# Designing a minibinder against a DUF3168 domain-containing protein

The target was a DUF3168 domain-containing protein from Micromonospora.

Target sequence: MMATSSIPAAIDYLVVTARALPGLPEGTVSDGFPVGVADPAFAIGIVPYDDGDTPNDVVHAQLGAQMEREYYDIPCEIAASAGGGEEAAKTARDQAFAIYDAFVTKIRADRTLGDALQSGAALVTGMRMDQTATPDEAGRGRVCSIKFVVRCENRF

Starting binder: SEEVVEELERQAREQLEEAKKKAKEKGSEDEEVEITMTNPDSGELIELVAPFIGEMEETIDDFFPNLRKLLAQ

Folding the sequences together gives this model.
């Protein structure tokens, strides 16, 4: 039997799961490169390019000597913003973390990603929270982003 | 485990105090602050960035109660 990578099914599961989180506006979750207009935004599979050395690719697949094993990372980013005012930073941070918390809870409850991983498991890891001010008039206030990775191992 | 969270918080607060010390020496609190924590069990990096010290202190104060809630689930 020809082995098929679990990567597409894993990404599909993550996107479906994220879109099912309660309270998210329509259009929050993007499969792949974010268009950058949603607020909040949740990008799965590609994070925005933010330095010259880091590729914005989904996968660092590491195939061992055997064709039936794969290891890969699915990069993810959540971003939320809040308007100006003394509480804007906390509001943005709380929004971003609430989405992260809800998503991580779902992944911890279903580590095979809905059986996308035939024999293996997913782990959420590599967390970076970045808080910045928005300089333009339309988004004055604060932005909080949370970058993380869903690390997958699969044997098929 | 709670031991991991306690160590992460110790790391974060130690780095915050170093940032406060450097800010006093420079006479400015307007510089971006970055804190990098390492999970002692897994080696996982957890990074927090804020545009200035006051906001980083608030971030740390919020982060660890939220992390404990997440892990208690």
């Amino acid at each position: 039997m020809m082995a098929t990578s679990s990567i597409p099914a894993a990404i599909d599961y993550l996107v479906v799961t994220a879109r099912a989180l309660p309270g998210l506006p329509e259009g929050t979750v993007s499969d792949g490169f974010p268009v950058g207009v949603a607020d909040p935004a949740f990008a799965i599979g590609i994070v925005p390019y933010d330095d010259g050395d880091t590729p914005n690719d989904v996968v660092h697949a590491q195939l061992g000597a055997q064709m039936e094993r794969e290891y890969y990372d699915i990069p993810c980013e959540i971003a939320a913003s809040a308007g100006g005012g003394e509480e804007a930073a906390k509001t943005a941070r709380d929004q971003a973390f609430a989405i992260y918390d809800a998503f991580v809870t779902k992944i911890r409850a279903d580590r095979t990603l809905g059986d996308a991983l035939q024999s293996g498991a997913a782990l959420v890891t590599g967390m970076r929270m970045d808080q910045t001010a928005t300089p333009d008039e339309a988004g004055r206030g604060r932005v909080c982003s949370i970058k993380f990775v869903v690390r997958c191992e699969n044997r098929f | 485990s709670e031991e991991v969270v306690e160590e992460l918080e110790r790391q974060a607060r130690e780095q915050l105090e170093e940032a406060k010390k450097k800010a006093k020496e420079k006479g400015s609190e307007d510089e971006e602050v970055e804190i990098t924590m390492t999970n002692p069990d897994s080696g996982e990096l957890i990074e927090l960035v804020a545009p200035f010290i006051g906001e980083m202190e608030e971030t740390i104060d919020d982060f660890f109660p939220n992390l404990r809630k997440l892990l208690a689930q």

All structures and effects on binding described here were predicted by a model, and none was measured in a laboratory.

## V49T

Binder V49, on the second strand, made backbone hydrogen bonds with target M129 and Q131 and rested against D130. With threonine in its place, the mutant ranked far worse than the parent, here the starting design. T49 kept the backbone pairing and hydrogen-bonded to D130. Elsewhere, binder E58 gained a salt bridge to target R93, while binder E34 lost its bridge to target R128. Since threonine is nearly valine's shape, the added polarity may have been the problem.

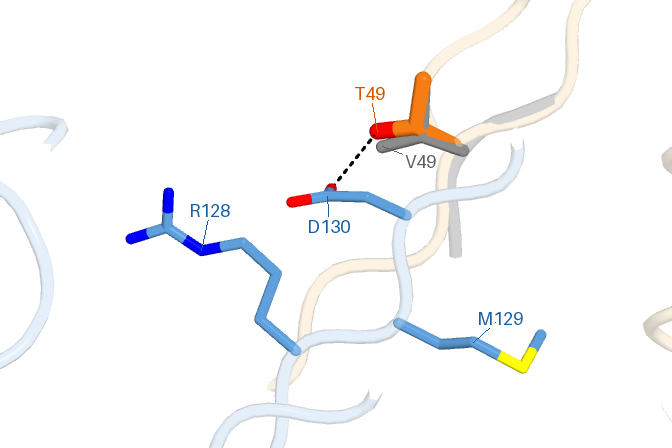
V49T beside target R128, M129 and D130, with the old side chain gray, the new one orange and target residues blue. Only one of the repeated predictions is pictured each time, with dashes for its possible hydrogen bonds; the text goes by what most predictions agree on, which may be fewer bonds.

## V49Y/L67V/L70Y

This mutant changed V49, next to target D130, along with two residues of the binder's second helix: L67, which grazed target F97, and L70, which lay against target V104 and hydrogen-bonded through its backbone to R108. The predicted loss was large. The binder could no longer be placed reliably, so there were no new contacts to read. The tyrosines may have been too bulky, but no single change could be blamed.

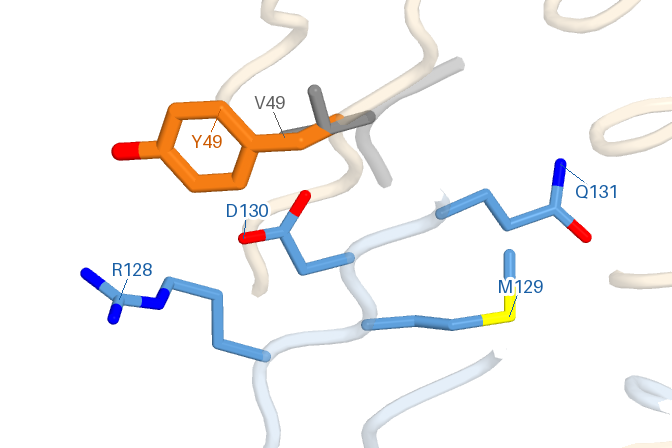
V49Y with target R128, M129, D130 and Q131.

## V49K

Lysine replaced the binder valine that sat against the target's acidic D130. The mutant ranked worse. K49 preserved the backbone pairing and still touched D130, but formed no salt bridge, and its charge lay near target R128. Repulsion probably added to the cost of giving up a small nonpolar side chain.

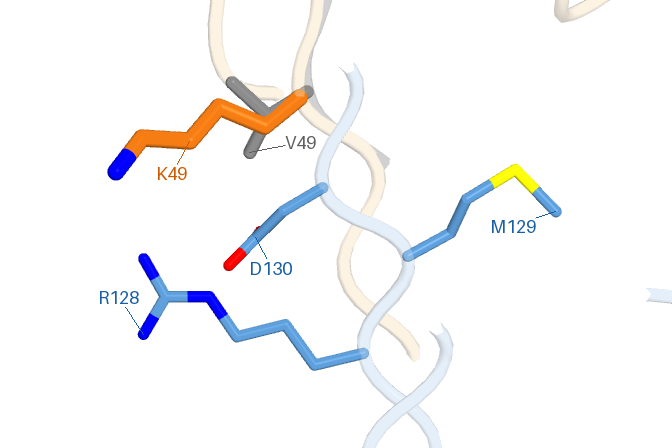
V49K alongside target R128, M129 and D130.

## I46R/L48M/F63I

On the binder's second strand, I46 brushed target M127 and L48 leaned on M129, while F63, on the second helix, contacted target F97 and M127. Changing all three brought a large predicted loss. R46 settled against M127 and M48 stayed on M129, but I63 now met target R93 and F97, and the binder shifted. Binder N66 and L70 came away from target F97 and V104, and binder V49 lost some of its hydrogen bonding to Q131. The aromatic ring may have helped seat the helix, although its effect was not isolated.

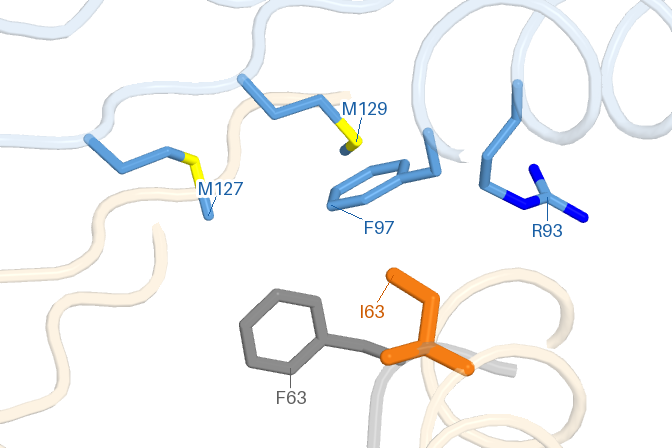
F63I among target R93, F97, M127 and M129.

## T59E

Binder T59, on the second helix, lay against target R93 and hydrogen-bonded to both it and Q131. Glutamate here ranked far worse, and no dependable binding arrangement emerged. An acid can pair with arginine, but this site probably lacked room for a longer, charged side chain.

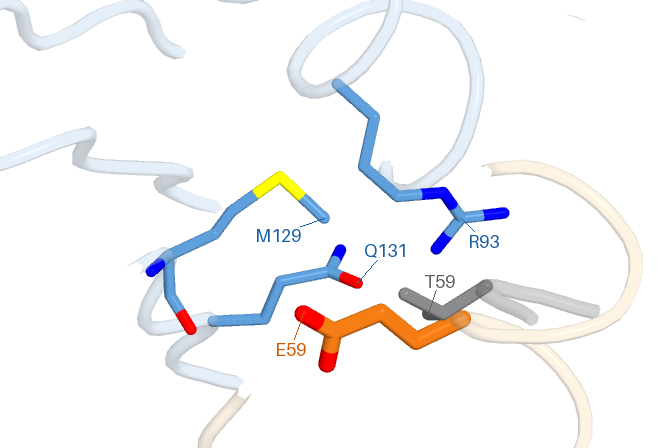
T59E with target R93, M129 and Q131.

## E47D/V49F/F52I

Binder E47 paired its backbone with target M127 and M129 and formed a salt bridge with R128. V49 continued that strand pairing, and F52, in the binder loop beyond, skimmed target R142. Together the changes gave a large predicted loss, leaving the binder's position uncertain. A ring at position 49 was again a suspect, though its partners could have been responsible.

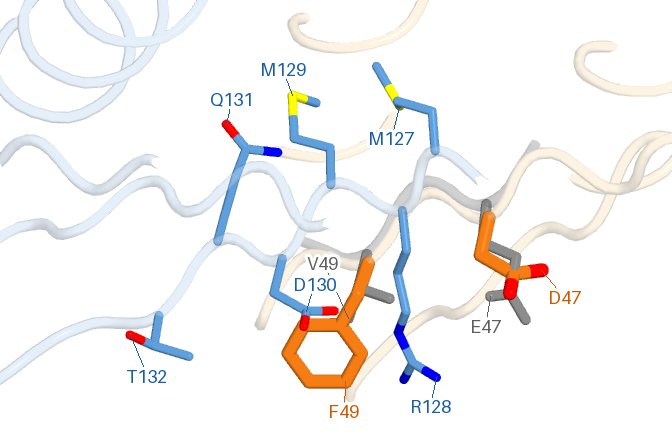
V49F and E47D along the target stretch from M127 to T132.

## G54K

G54, early in the binder's second helix, had no consistent contact with the target. The lysine mutant ranked better and became the parent. K54 made no lasting contact either, so the contacts did not explain the gain. Lysine favors a helix more than glycine does, and it may have steadied the binder's fold.

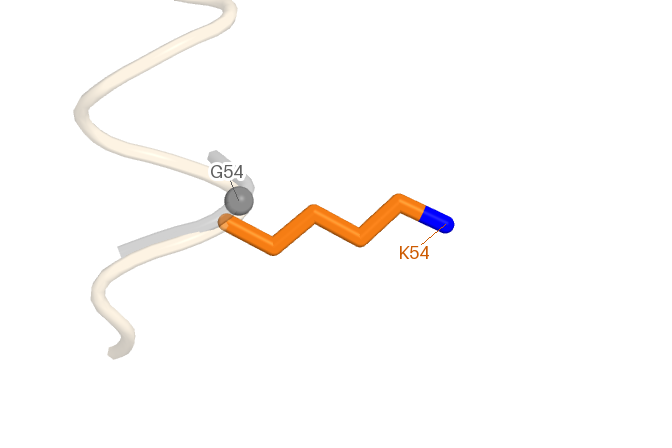
G54K, with no target residue near enough to be drawn.

## E44Y/V49Y/D62Y

Tyrosine went into three binder positions. E44, on the second strand, touched target T125 and hydrogen-bonded to the G126 backbone; V49 lay against target D130; and D62, on the second helix, formed salt bridges with target K90 and R93. The mutant ranked far below the parent and could not be positioned with confidence. Lost charge pairing and added bulk were both plausible causes.

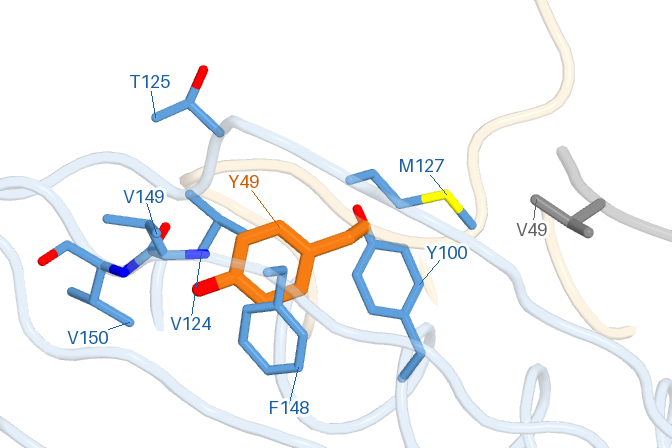
V49Y in the mutant overlaid on the parent's pose, with target residues including Y100, V124, T125 and M127.

## E34K/I46M/A50L

From the binder's first strand, E34 formed a salt bridge with target R128. On its second strand, I46 and A50 made only glancing contact with target M127 and Q131, respectively. The result was a large predicted loss, with no trustworthy model of the complex. Reversing a charge beside R128 would be expected to hurt, but it was not tested apart from the other changes.

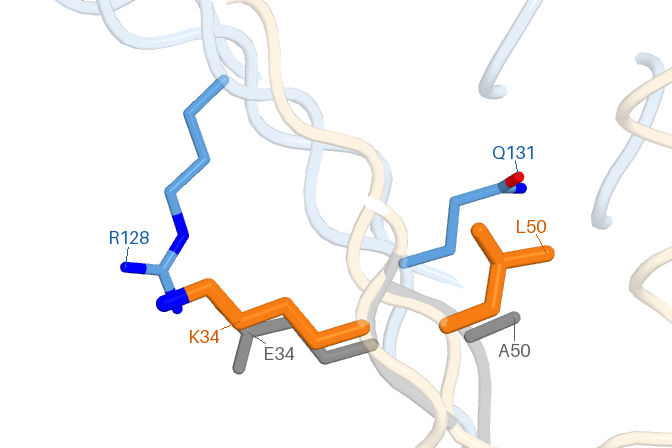
A50L and E34K with target R128 and Q131.

## E47T

Binder E47 contributed both strand pairing and a salt bridge to target R128. Threonine left the ranking essentially unchanged, and the parent was retained. T47 gave up the bridge but still lay against R128 and paired with target M127 and M129, while binder E44 picked up a hydrogen bond to target T125. The bridge appeared dispensable, or perhaps threonine's preference for strands offset its loss.

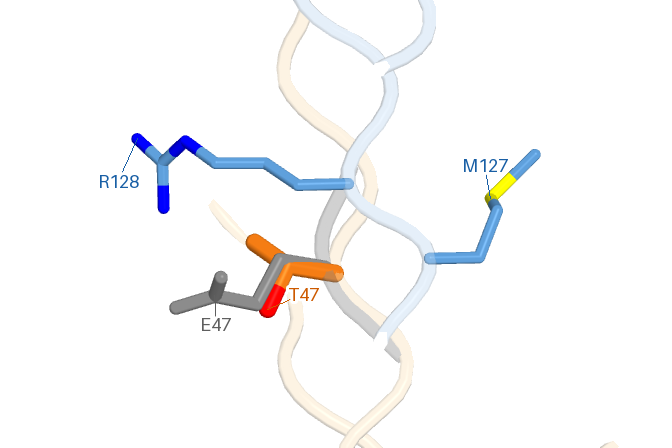
E47T next to target M127 and R128.

## E29D/E47T/N66Q

The same change beside target R128 was combined with changes at binder E29, a loop residue with no stable target contact, and N66, which rested on target F97 from the second helix. This combination ranked better, and all three changes were carried forward. D29 remained unengaged and T47 behaved as before, while Q66 kept the F97 contact and added a hydrogen bond to target D94. Because E47T alone had been neutral, glutamine's longer reach was an appealing explanation, but E29D or a joint effect could not be excluded.

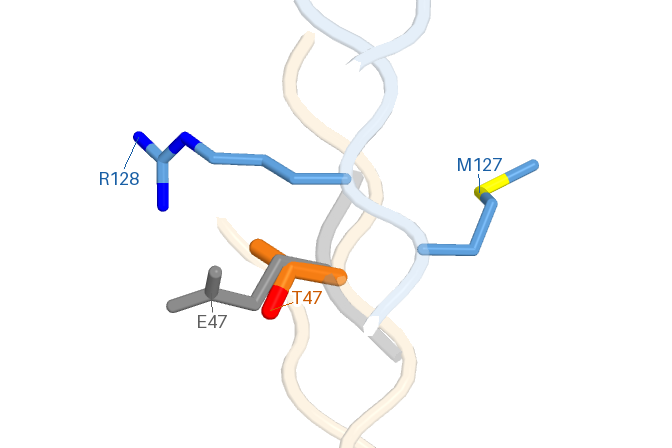
E47T in the triple mutant, with target M127 and R128.

## E44R/T47N/F63I

In the parent, E44 engaged target T125 and G126, T47 paired with target M127 and M129, and F63 lay against target F97 and M127. A large predicted loss followed their replacement, and the binder found no well-defined position. Asparagine suits strands poorly, and F63I had already appeared in a mutant that ranked far worse, but neither observation identified the cause.

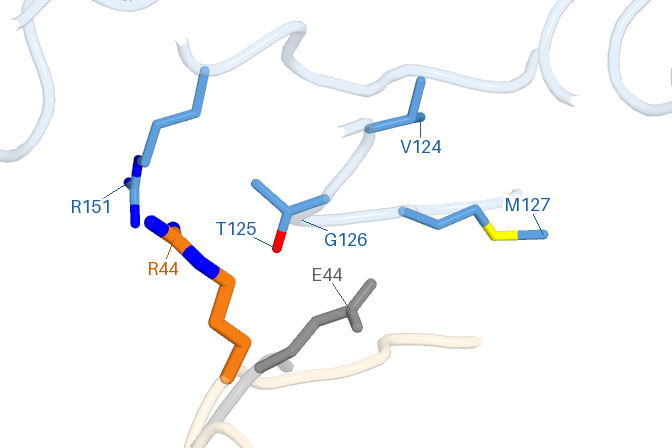
E44R in the mutant overlaid on the parent's pose, with target V124, T125, G126, M127 and R151.

## V49D

Aspartate took the place of binder V49, which paired with the target strand beside D130. This mutant ranked far worse, without a reliable bound structure. Repulsion from D130 and aspartate's poor fit to strands probably both contributed. With threonine and lysine also having lost, the position seemed to prefer a nonpolar residue.

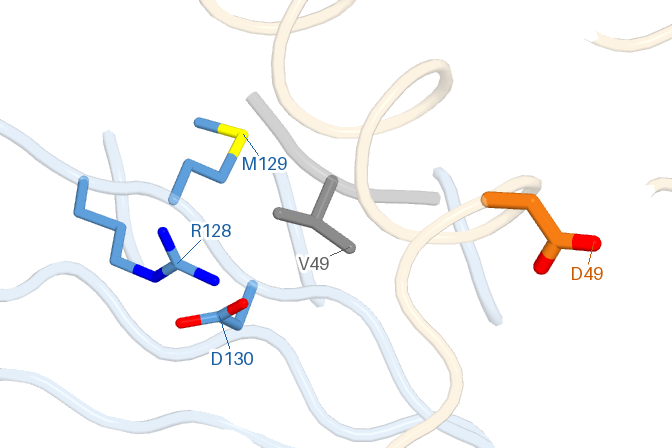
V49D overlaid on the parent's pose, with target R128, M129 and D130.

## K20E

K20 sat on the binder's first helix and had no persistent partner on the target. Reversing its charge produced neither a clear predicted gain nor a loss, and the change was not kept. E20 likewise stayed out of contact, which probably explained the tolerance.

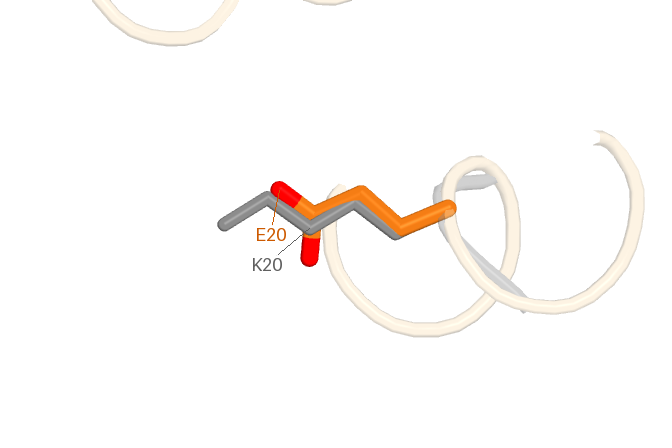
K20E, with no target residue close enough to show.

## L45W

Binder L45, on the second strand, lightly touched target G126 and M127. Tryptophan there ranked worse. Despite its size, W45 made only the same marginal contacts, and the hydrogen bonds from binder E44 to target G126 and from binder Q66 to target D94 disappeared. The ring may have disturbed the fit while adding little useful surface.

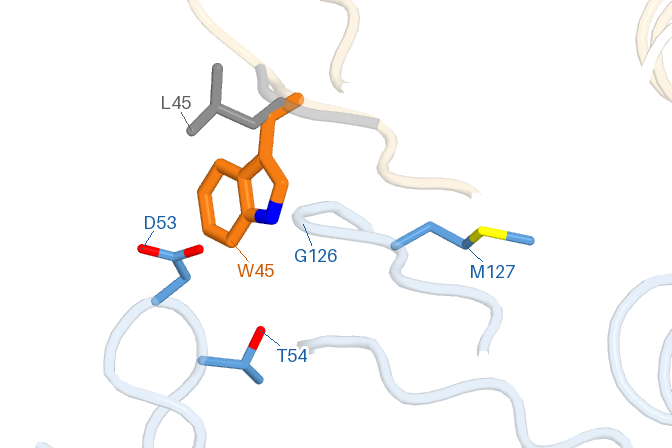
L45W with target D53, T54, G126 and M127.

## D62E

Binder D62 bridged to target K90 and R93 while sitting close to the target's acidic D94. Lengthening it to glutamate gave a predicted loss. E62 retained the salt bridges and remained near D94, but binder Q66 lost its hydrogen bond to that residue. The shorter acid seemed to fit this cluster of charges with less disturbance to its neighbors.

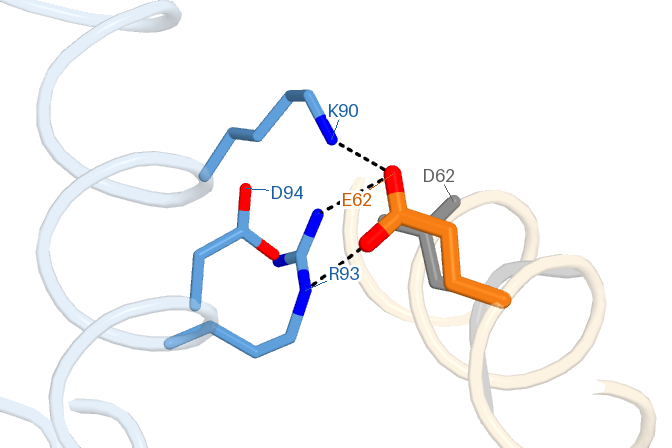
D62E facing target K90, R93 and D94.

## Q73K

Q73, the binder's C-terminal residue, hydrogen-bonded to target T105. Lysine brought a predicted gain and was kept. K73 lay against T105 and formed a salt bridge with target D101. Its long side chain probably helped by maintaining contact with the target helix while reaching a complementary charge.

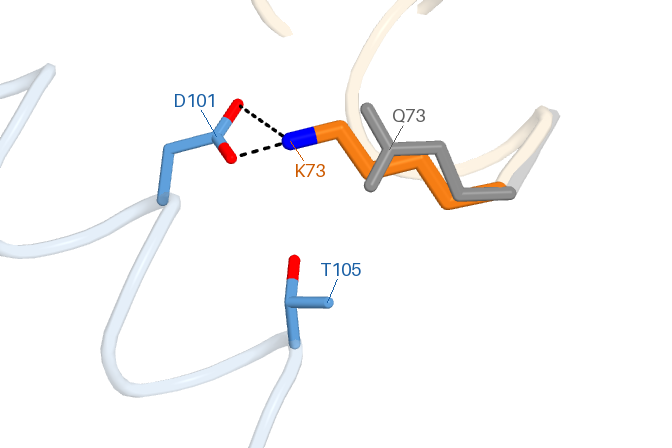
Q73K with target D101 and T105.

## E29D/E47T/G54K/N66Q/Q73K

The best design carried these five changes. It ranked far better than the starting binder, and its interface was predicted with confidence.

Final binder: SEEVVEELERQAREQLEEAKKKAKEKGSDDEEVEITMTNPDSGELITLVAPFIKEMEETIDDFFPQLRKLLAK

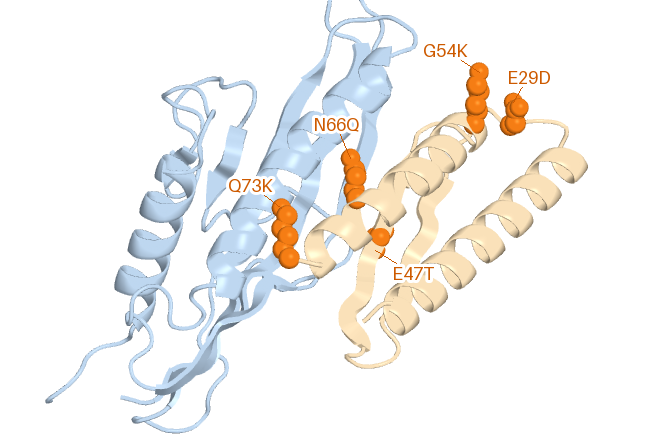
The final complex, with the target pale blue, the binder pale orange and side chains that differ from the start as orange spheres.

## What the target wanted from a binder

The predictions favored a binder strand paired with the target backbone from M127 to Q131, through binder positions 47 and 49. Position 47 accepted threonine or glutamate, whereas 49 did best with small, nonpolar valine. Around them, the best design retained hydrophobic L48 against target M129, P51 against Q131, E44 at T125 and G126, and acidic E34 opposite R128, although none of these was tested alone.

The binder's second helix supplied the rest of the interface. The favored design had acidic E55 at target R142, small polar T59 at R93 and Q131, and a short acid at 62 for K90 and R93. Its aromatic F63 met target F97 and M127, Q66 reached D94, and L70 lay along Y100, D101 and V104. The predictions also preferred a terminal lysine near target D101, and lysine over glycine at binder position 54.

They argued against polar or charged residues at binder position 49, glutamate at 59 or 62, and tryptophan at 45. Aromatic residues at 49, loss of the F63 ring and charge reversal at 34 or 44 also looked unfavorable, though that evidence came only from combined changes.